# Mutating a nanobody against thioredoxin

The target is thioredoxin, a small redox protein, here from Gammaproteobacteria. The site is a largely hydrophobic helical surface bordered by loops and polar residues.

Target sequence: MNTILDNPQIYSVSLDDFEQKVIEASRQRPVLVDLWADWCSPCIVIAPILSQVIAGFEGRVALAKVEVDEEDNMKLAGRYKVRGFPTVILFQNGEEKARFSGAQPASFINNFIQENAEF

Starting nanobody: EVQLQESGGGLVQAGGSLRLSCAASGSISSDNIMGWYRQAPGKQREVVAVILSDGITEYVDSVKGRFTISRDNAKNTVYLQMNSLKPEDTAVYYCNVQYLYDLDDQEWGKGTLVTVSS

This is the structural model for those sequences.
């Protein structure tokens, strides 16, 4: 099995695999978590912007997408005290480094990652 | 100043197809996100699909597999191909452009009515 196929840059995460795919994965590279809902128009707007920014990091940063209305994923929003959607949280070395809420332009997201992650 | 002009709405039977177009006139920054929103009677306006200038898209779940958003950057025009239409798709469809340097800087079209009959 190819390690690239086993470690994609953008992927979905649920409550059940959050520890493995976000917390533990963030020990290998920074992981940006997007907590979103389908009914949330700003969530739909920011999604392609996040994808564009993440592509620019060429695998050095991962994007984990958590759809909060699926499965028990709203418990993750509660765990991280998320107060609105979208909320984007940067993890590194198993810890939350920073977060922002609401749709943001590509330059903001790029700077957010550069300022809060270690490379 | 930017103006958005929608076209392509109309009356169609369930299962049918329509193609919406929206041309942006005036000076428009190349770093933008264009999209389609809709508002059914008595409901709030909701996003349908968005597309970045580089072609990356996102859709609301209710239209995935049925609707396709696309754009022609040379014409500053965005399209929405709507297939397998359902009565619940009945709404006024609005074109939108937002700029990636300031997402609050946006423009709306006047809307085009799509009616899907059973």
């Amino acid at each position: 099995m190819n390690t690239i196929l086993d470690n994609p840059q953008i992927y979905s995460v649920s409550l059940d695999d959050f520890e493995q795919k976000v917390i533990e994965a963030s020990r290998q590279r920074p992981v940006l978590v997007d907590l979103w809902a389908d009914w949330c128009s700003p969530c739909i707007v920011i999604a392609p912007i996040l994808s564009q920014v993440i592509a620019g990091f060429e695998g050095r940063v991962a994007l984990a997408k958590v759809e909060v209305d699926e499965e028990d994923n709203m418990k993750l929003a509660g765990r991280y005290k998320v107060r609105g959607f979208p909320t984007v949280i940067l993890f590194q070395n198993g810890e939350e480094k920073a977060r922002f809420s609401g749709a943001q332009p590509a330059s903001f997201i790029n700077n957010f990652i550069q300022e809060n992650a270690e490379f | 100043e930017v103006q958005l002009q929608e076209s392509g709405g109309g009356l169609v039977q369930a299962g049918g197809s329509l193609r919406l177009s929206c041309a942006a006139s005036g000076s428009i920054s190349s770093d933008n996100i264009m999209g389609w929103y809709r508002q059914a009677p008595g409901k709030q306006r909701e996003v349908v699909a968005v597309i970045l200038s580089d072609g990356i898209t996102e859709y609301v779940d209710s239209v995935k597999g049925r609707f396709t958003i696309s754009r022609d950057n040379a014409k500053n025009t965005v399209y929405l191909q709507m297939n397998s239409l359902k009565p619940e798709d009945t709404a006024v469809y609005y074109c939108n452009v937002q700029y990636l340097y300031d997402l609050d800087d946006q423009e709306w079209g006047k809307g085009t009515l799509v009616t899907v009959s059973s």

Numbering is sequential along each chain, with no antibody scheme. All structures and outcomes here are computed predictions about the interface, not measurements.

## Leucine 52 to isoleucine, tyrosine 101 to aspartate

Q: What effect does this pair have on affinity?

A: Predicted affinity increases, making this mutant the current lead. In CDR2, Ile52 keeps target Pro48 and Gln52 but releases Ile49. In CDR3, residue 101 still only grazes target Pro105, while Leu100 gains a backbone hydrogen bond with target Ala106. Either mutation could be responsible.

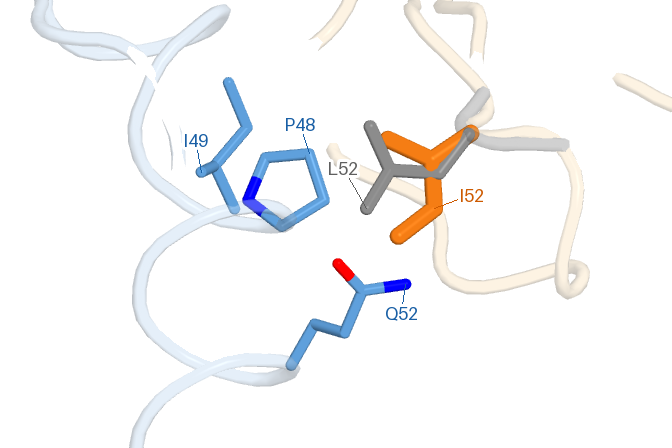
Leucine 52 to isoleucine (old side chain gray, new orange) beside target Pro48, Ile49 and Gln52 (blue). Each close-up shows one of several predicted models, with close polar atoms joined by dashes; the text goes by what most predictions agree on, which may be fewer bonds.

## Isoleucine 33 to glutamate, aspartate 102 to glutamine

Q: Is this mutant a stronger or weaker binder than the current lead?

A: Far weaker, in the prediction, with no reliable binding pose. Ile33 in CDR1 rested on target Val45, while Asp102 in CDR3 only brushed target Pro105. Placing a charge against a hydrophobic surface is a plausible cause.

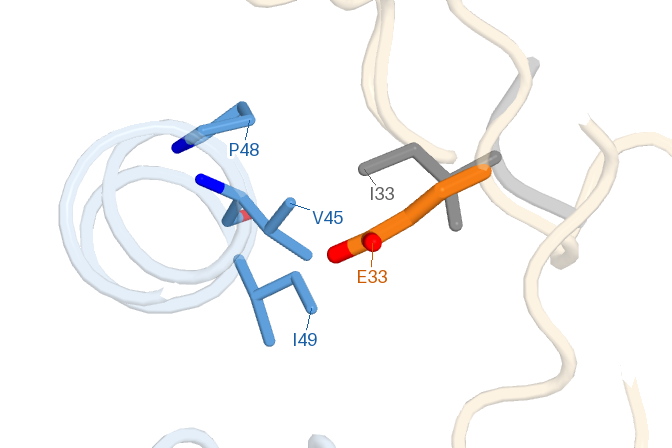
Isoleucine 33 to glutamate, overlaid on the earlier pose, near target Val45, Pro48 and Ile49.

## Leucine 100 to tyrosine, leucine 103 to isoleucine

Q: Would these CDR3 mutations be a gain or a loss for binding?

A: A large predicted loss. Both positions leave target Ile49, and residue 103 also loses target Pro105. New hydrogen bonds, from Tyr100 to target Gln52 and Asp101 to target Ser107, apparently cannot replace that packing.

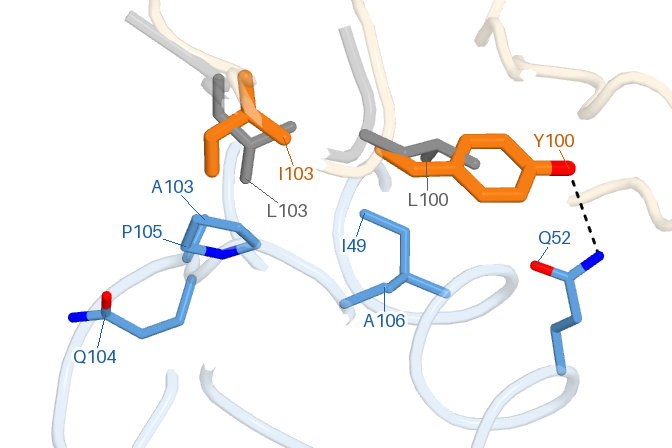
Leucine 100 to tyrosine and leucine 103 to isoleucine near target Ile49, Gln52 and Pro105.

## Isoleucine 52 to phenylalanine, glutamate 58 to valine

Q: How would these CDR2 mutations change the interaction?

A: They are expected to weaken it. Phe52 trades target Gln52 for Ile49, and Val58 loses target Ala47. The binder's Val50 also comes away from target Ile44, Val45 and Pro48, suggesting a looser fit along the helix.

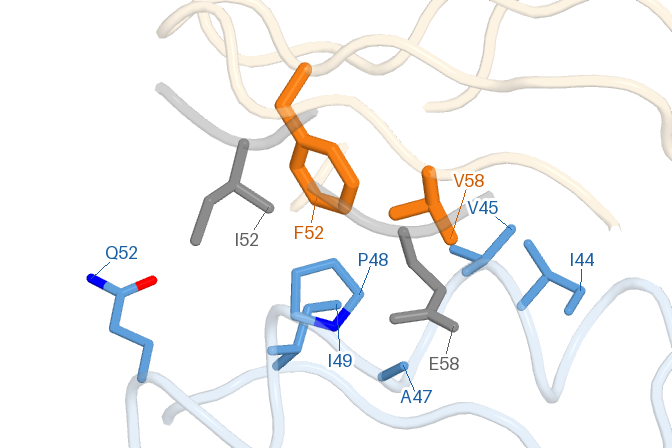
Isoleucine 52 to phenylalanine and glutamate 58 to valine near target Ile44, Pro48 and Ile49.

## Glutamate 58 to isoleucine

Q: Is this mutant predicted to be the better binder?

A: No, far worse. Ile58 touches target Ile44, Ala47 and Pro48, as glutamate did, but the binder's Val50 loses target Val45 and its Ile56 loses target Ser51. A side chain branched near the backbone may unsettle its neighbors.

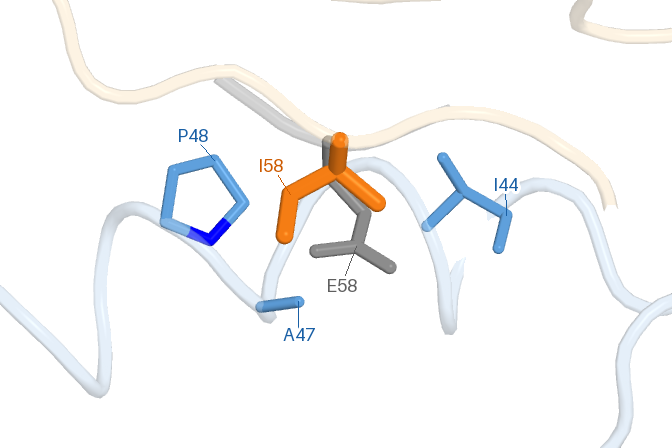
Glutamate 58 to isoleucine beside target Ile44, Ala47 and Pro48.

## Isoleucine 33 to valine

Q: A basic question, but what does this trim do to affinity?

A: It leaves predicted affinity about the same, so the current lead stays. Residue 33 moves from target Val45 to Ile49, exchanging one hydrophobic partner for another.

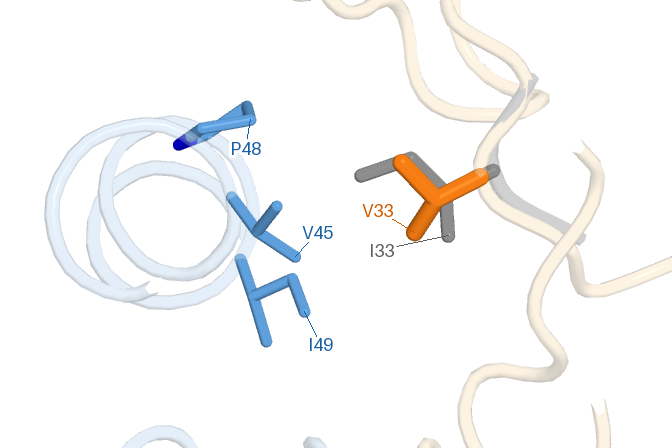
Isoleucine 33 to valine near target Val45, Pro48 and Ile49.

## Isoleucine 33 to valine, glutamine 98 to glycine

Q: How does affinity respond to this combination?

A: Computed affinity falls sharply. Ile33 touched target Val45 and Gln98 in CDR3 grazed it, but neither replacement holds a contact. The binder shifts, losing hydrogen bonds from its framework Val47 to target Ser41 and from its Asp54 to target Gln52. Since valine alone is tolerated, glycine is implicated, perhaps by loosening CDR3.

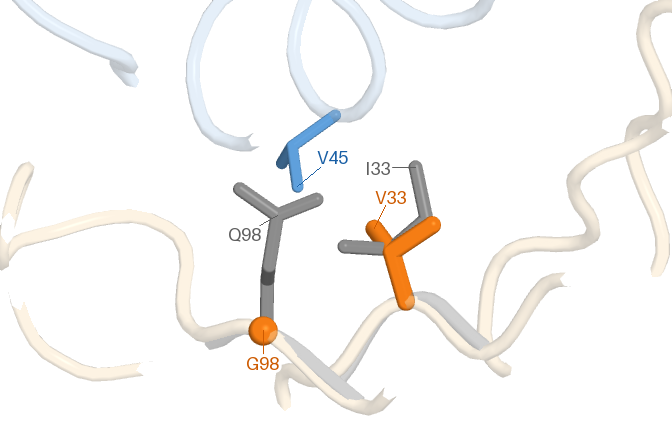
Isoleucine 33 to valine and glutamine 98 to glycine near target Val45, with the old binder overlaid on the new pose.

## Valine 50 to isoleucine, leucine 103 to arginine

Q: Does this mutant bind more strongly or more weakly?

A: Much more weakly, by prediction, and it cannot be placed with confidence. Val50 in CDR2 sat against target Ile44, Val45 and Pro48, and Leu103 against target Ile49 and Ala103 through Pro105. Crowding at the first position or buried charge at the second could explain it.

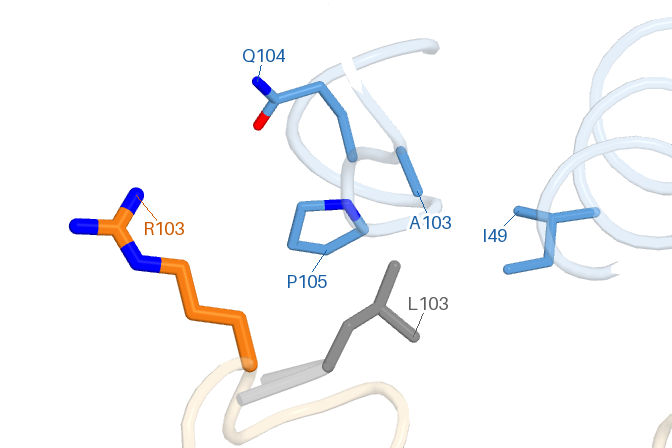
Leucine 103 to arginine, overlaid on the earlier pose, near target Ile49 and Pro105.

## Glutamate 58 to glutamine, aspartate 102 to glutamate

Q: Is this pair a gain or a loss for binding?

A: Neither, as modelled, and it is not kept. Gln58 holds target Ile44 and Ala47 but loses Pro48, while residue 102 still only skims target Pro105. The negative charge at 58 appears dispensable.

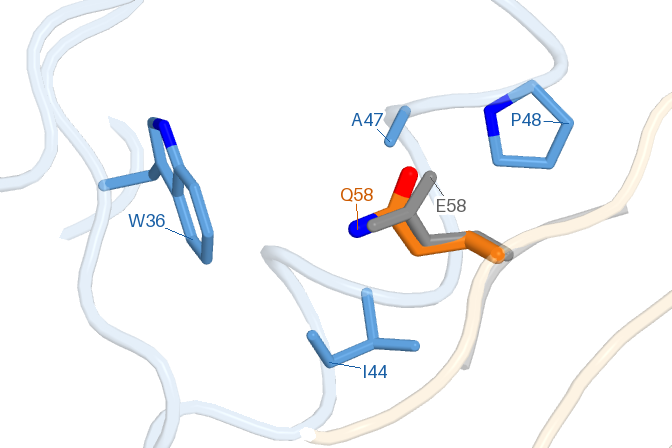
Glutamate 58 to glutamine near target Ile44, Ala47 and Pro48.

## Leucine 100 to methionine

Q: How would methionine here change the interaction?

A: It is predicted to strengthen it, and this becomes the current lead. Met100 keeps target Ile49 and the backbone bond with target Ala106, and now packs against that alanine too. Neighboring Asp101 gains hydrogen bonds to the side chain and backbone of target Ser107. Flexible, unbranched methionine may let CDR3 settle closer.

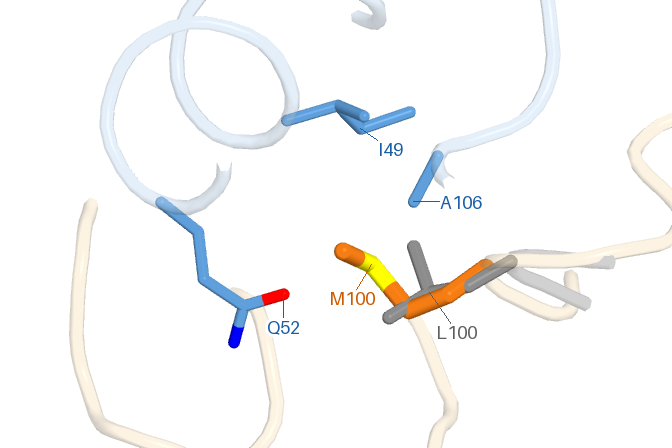
Leucine 100 to methionine beside target Ile49, Gln52 and Ala106.

## Leucine 103 to phenylalanine

Q: Is the phenylalanine mutant predicted to bind better?

A: No, worse. Phe103 touches the same target residues as leucine, Ile49 and Ala103 through Pro105, and Met100 even adds target Gln52. The contacts do not explain the decline.

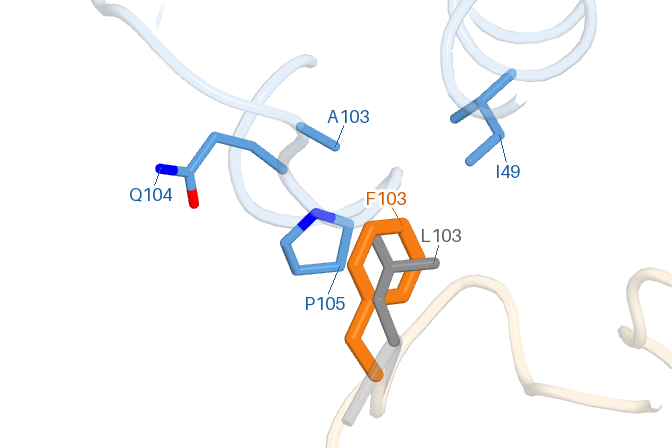
Leucine 103 to phenylalanine beside target Ile49 and Ala103 through Pro105.

## Aspartate 54 to proline, isoleucine 56 to glutamine

Q: Put simply, what do these CDR2 mutations do to affinity?

A: They reduce predicted affinity. Proline cannot make aspartate's hydrogen bond to target Gln52, and Gln56 keeps that partner but loses target Pro48 and Ser51. CDR3 also gives up some contact with target Ala106 and Ser107.

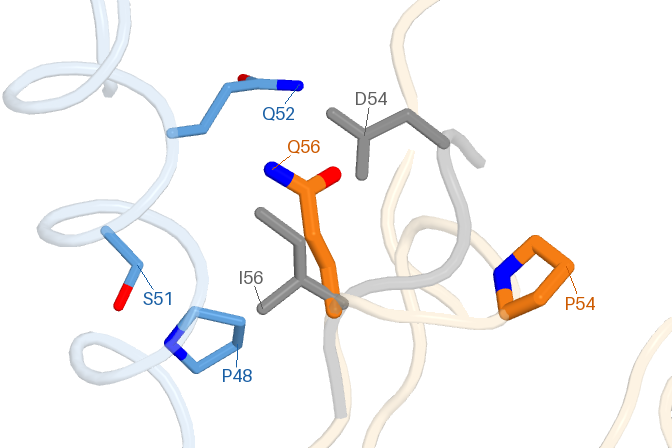
Aspartate 54 to proline and isoleucine 56 to glutamine near target Pro48, Ser51 and Gln52.

## Glutamate 58 to arginine

Q: What effect does this charge reversal have on affinity?

A: Modelled affinity drops steeply. Arg58 adds contacts with target Trp36 and Pro48, but hydrogen bonds disappear between binder Val47 and target Ser41, and between binder Asp101 and target Ser107. Its length or positive charge may disturb the wider fit.

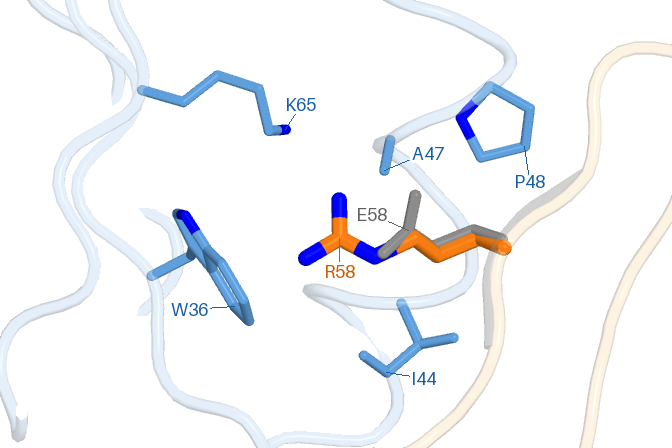
Glutamate 58 to arginine near target Trp36, Ile44, Pro48 and Lys65.

## Leucine 103 to tryptophan

Q: Is the tryptophan mutant a stronger or weaker binder?

A: Weaker, as computed. Trp103 keeps leucine's partners, but Met100 and Asp101 lose their hydrogen bonds to the target backbone at Ala106 and Ser107. The large ring may push CDR3 out of position.

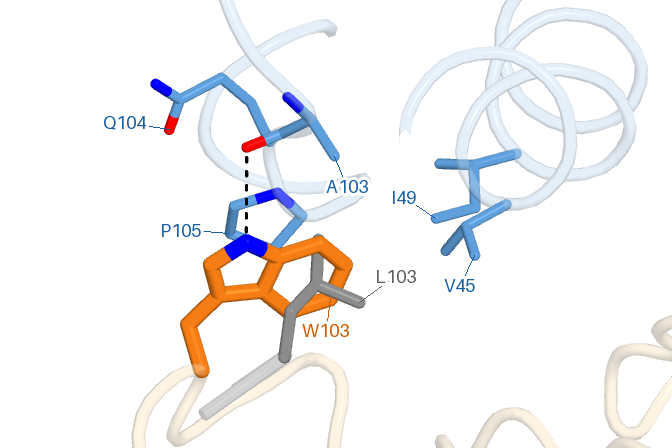
Leucine 103 to tryptophan near target Val45, Ile49 and Pro105.

## Valine 50 to leucine, leucine 103 to tyrosine

Q: Would binding gain or lose from this pair?

A: It is predicted to lose heavily, and no dependable pose emerges. Both mutations enlarge side chains already packed against the target helix, so crowding is plausible, though their effects cannot be separated.

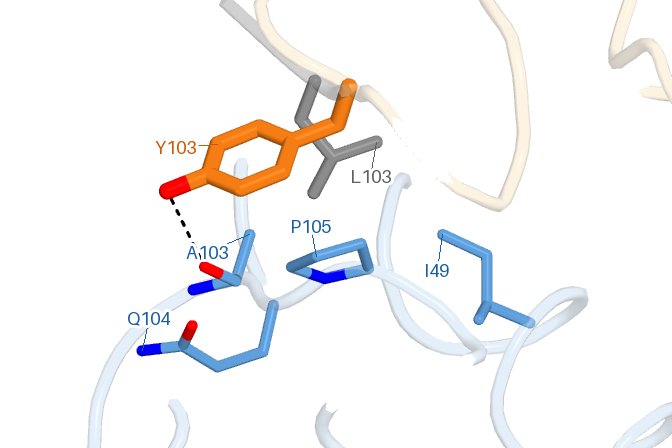
Leucine 103 to tyrosine with target Ile49 and Ala103 through Pro105.

## Methionine 100 to phenylalanine

Q: How would a ring here change the interaction?

A: It is expected to weaken it greatly. Phe100 retains target Ala106 but leaves target Ile49 for Gln52. Tyrosine makes the same switch, suggesting that rings at 100 fit poorly against that isoleucine.

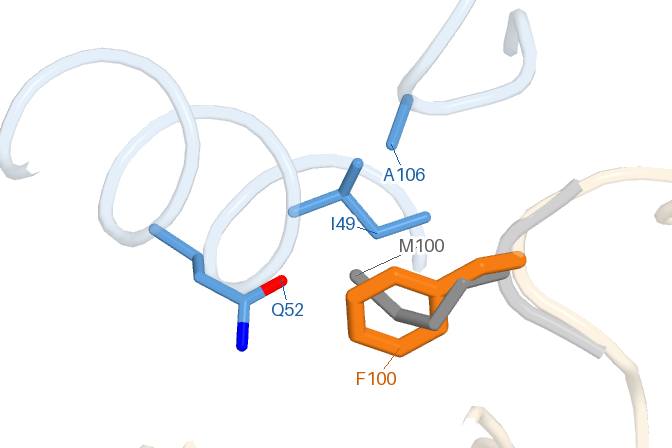
Methionine 100 to phenylalanine near target Ile49, Gln52 and Ala106.

## Glutamate 58 to asparagine, glutamine 98 to methionine

Q: Is this mutant predicted to be the better binder?

A: Yes, and both mutations are kept. Asn58 retains target Ile44 and Ala47, adds Pro48, and hydrogen bonds to the Ile44 backbone. Met98 rests against target Val45, which glutamine only grazed, although Val50 loses target Ile44. The shorter amide, the added hydrophobic contact or both may help.

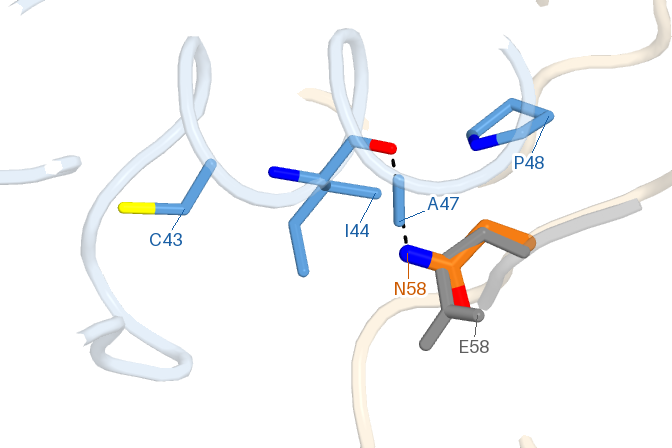
Glutamate 58 to asparagine beside target Cys43, Ile44, Ala47 and Pro48.

## What this target wants

This last mutant is the best overall, with a confidently modelled interface and far better predicted binding than the start. It carries leucine 52 to isoleucine, glutamate 58 to asparagine, glutamine 98 to methionine, leucine 100 to methionine and tyrosine 101 to aspartate.

Final nanobody: EVQLQESGGGLVQAGGSLRLSCAASGSISSDNIMGWYRQAPGKQREVVAVIISDGITNYVDSVKGRFTISRDNAKNTVYLQMNSLKPEDTAVYYCNVMYMDDLDDQEWGKGTLVTVSS

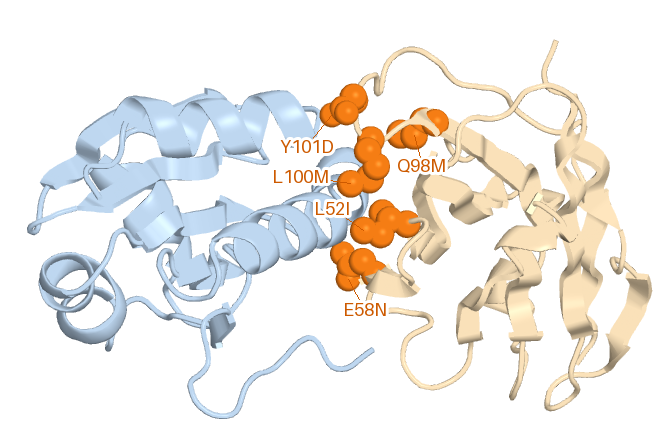
The final complex, with the target pale blue, the binder pale orange and mutated side chains as orange spheres.

The predictions favor nonaromatic hydrophobic side chains over target Val45, Pro48 and Ile49, supplied by binder positions 33, 50, 52, 56, 98, 100 and 103. Among those tried, methionine does best at 100 and leucine at 103. Position 58 prefers a polar residue without positive charge. Around this core, the favored design keeps hydrogen bonds from binder Val47, Asp54, Met100 and Asp101 to target Ser41, Gln52, Ala106 and Ser107, respectively.

The predictions argue against rings at binder positions 100 and 103, and isoleucine or arginine at 58. Less certainly, since these come in pairs, they also disfavor charge at 33, extra bulk at 50 or 52, proline at 54, glutamine at 56 and glycine at 98.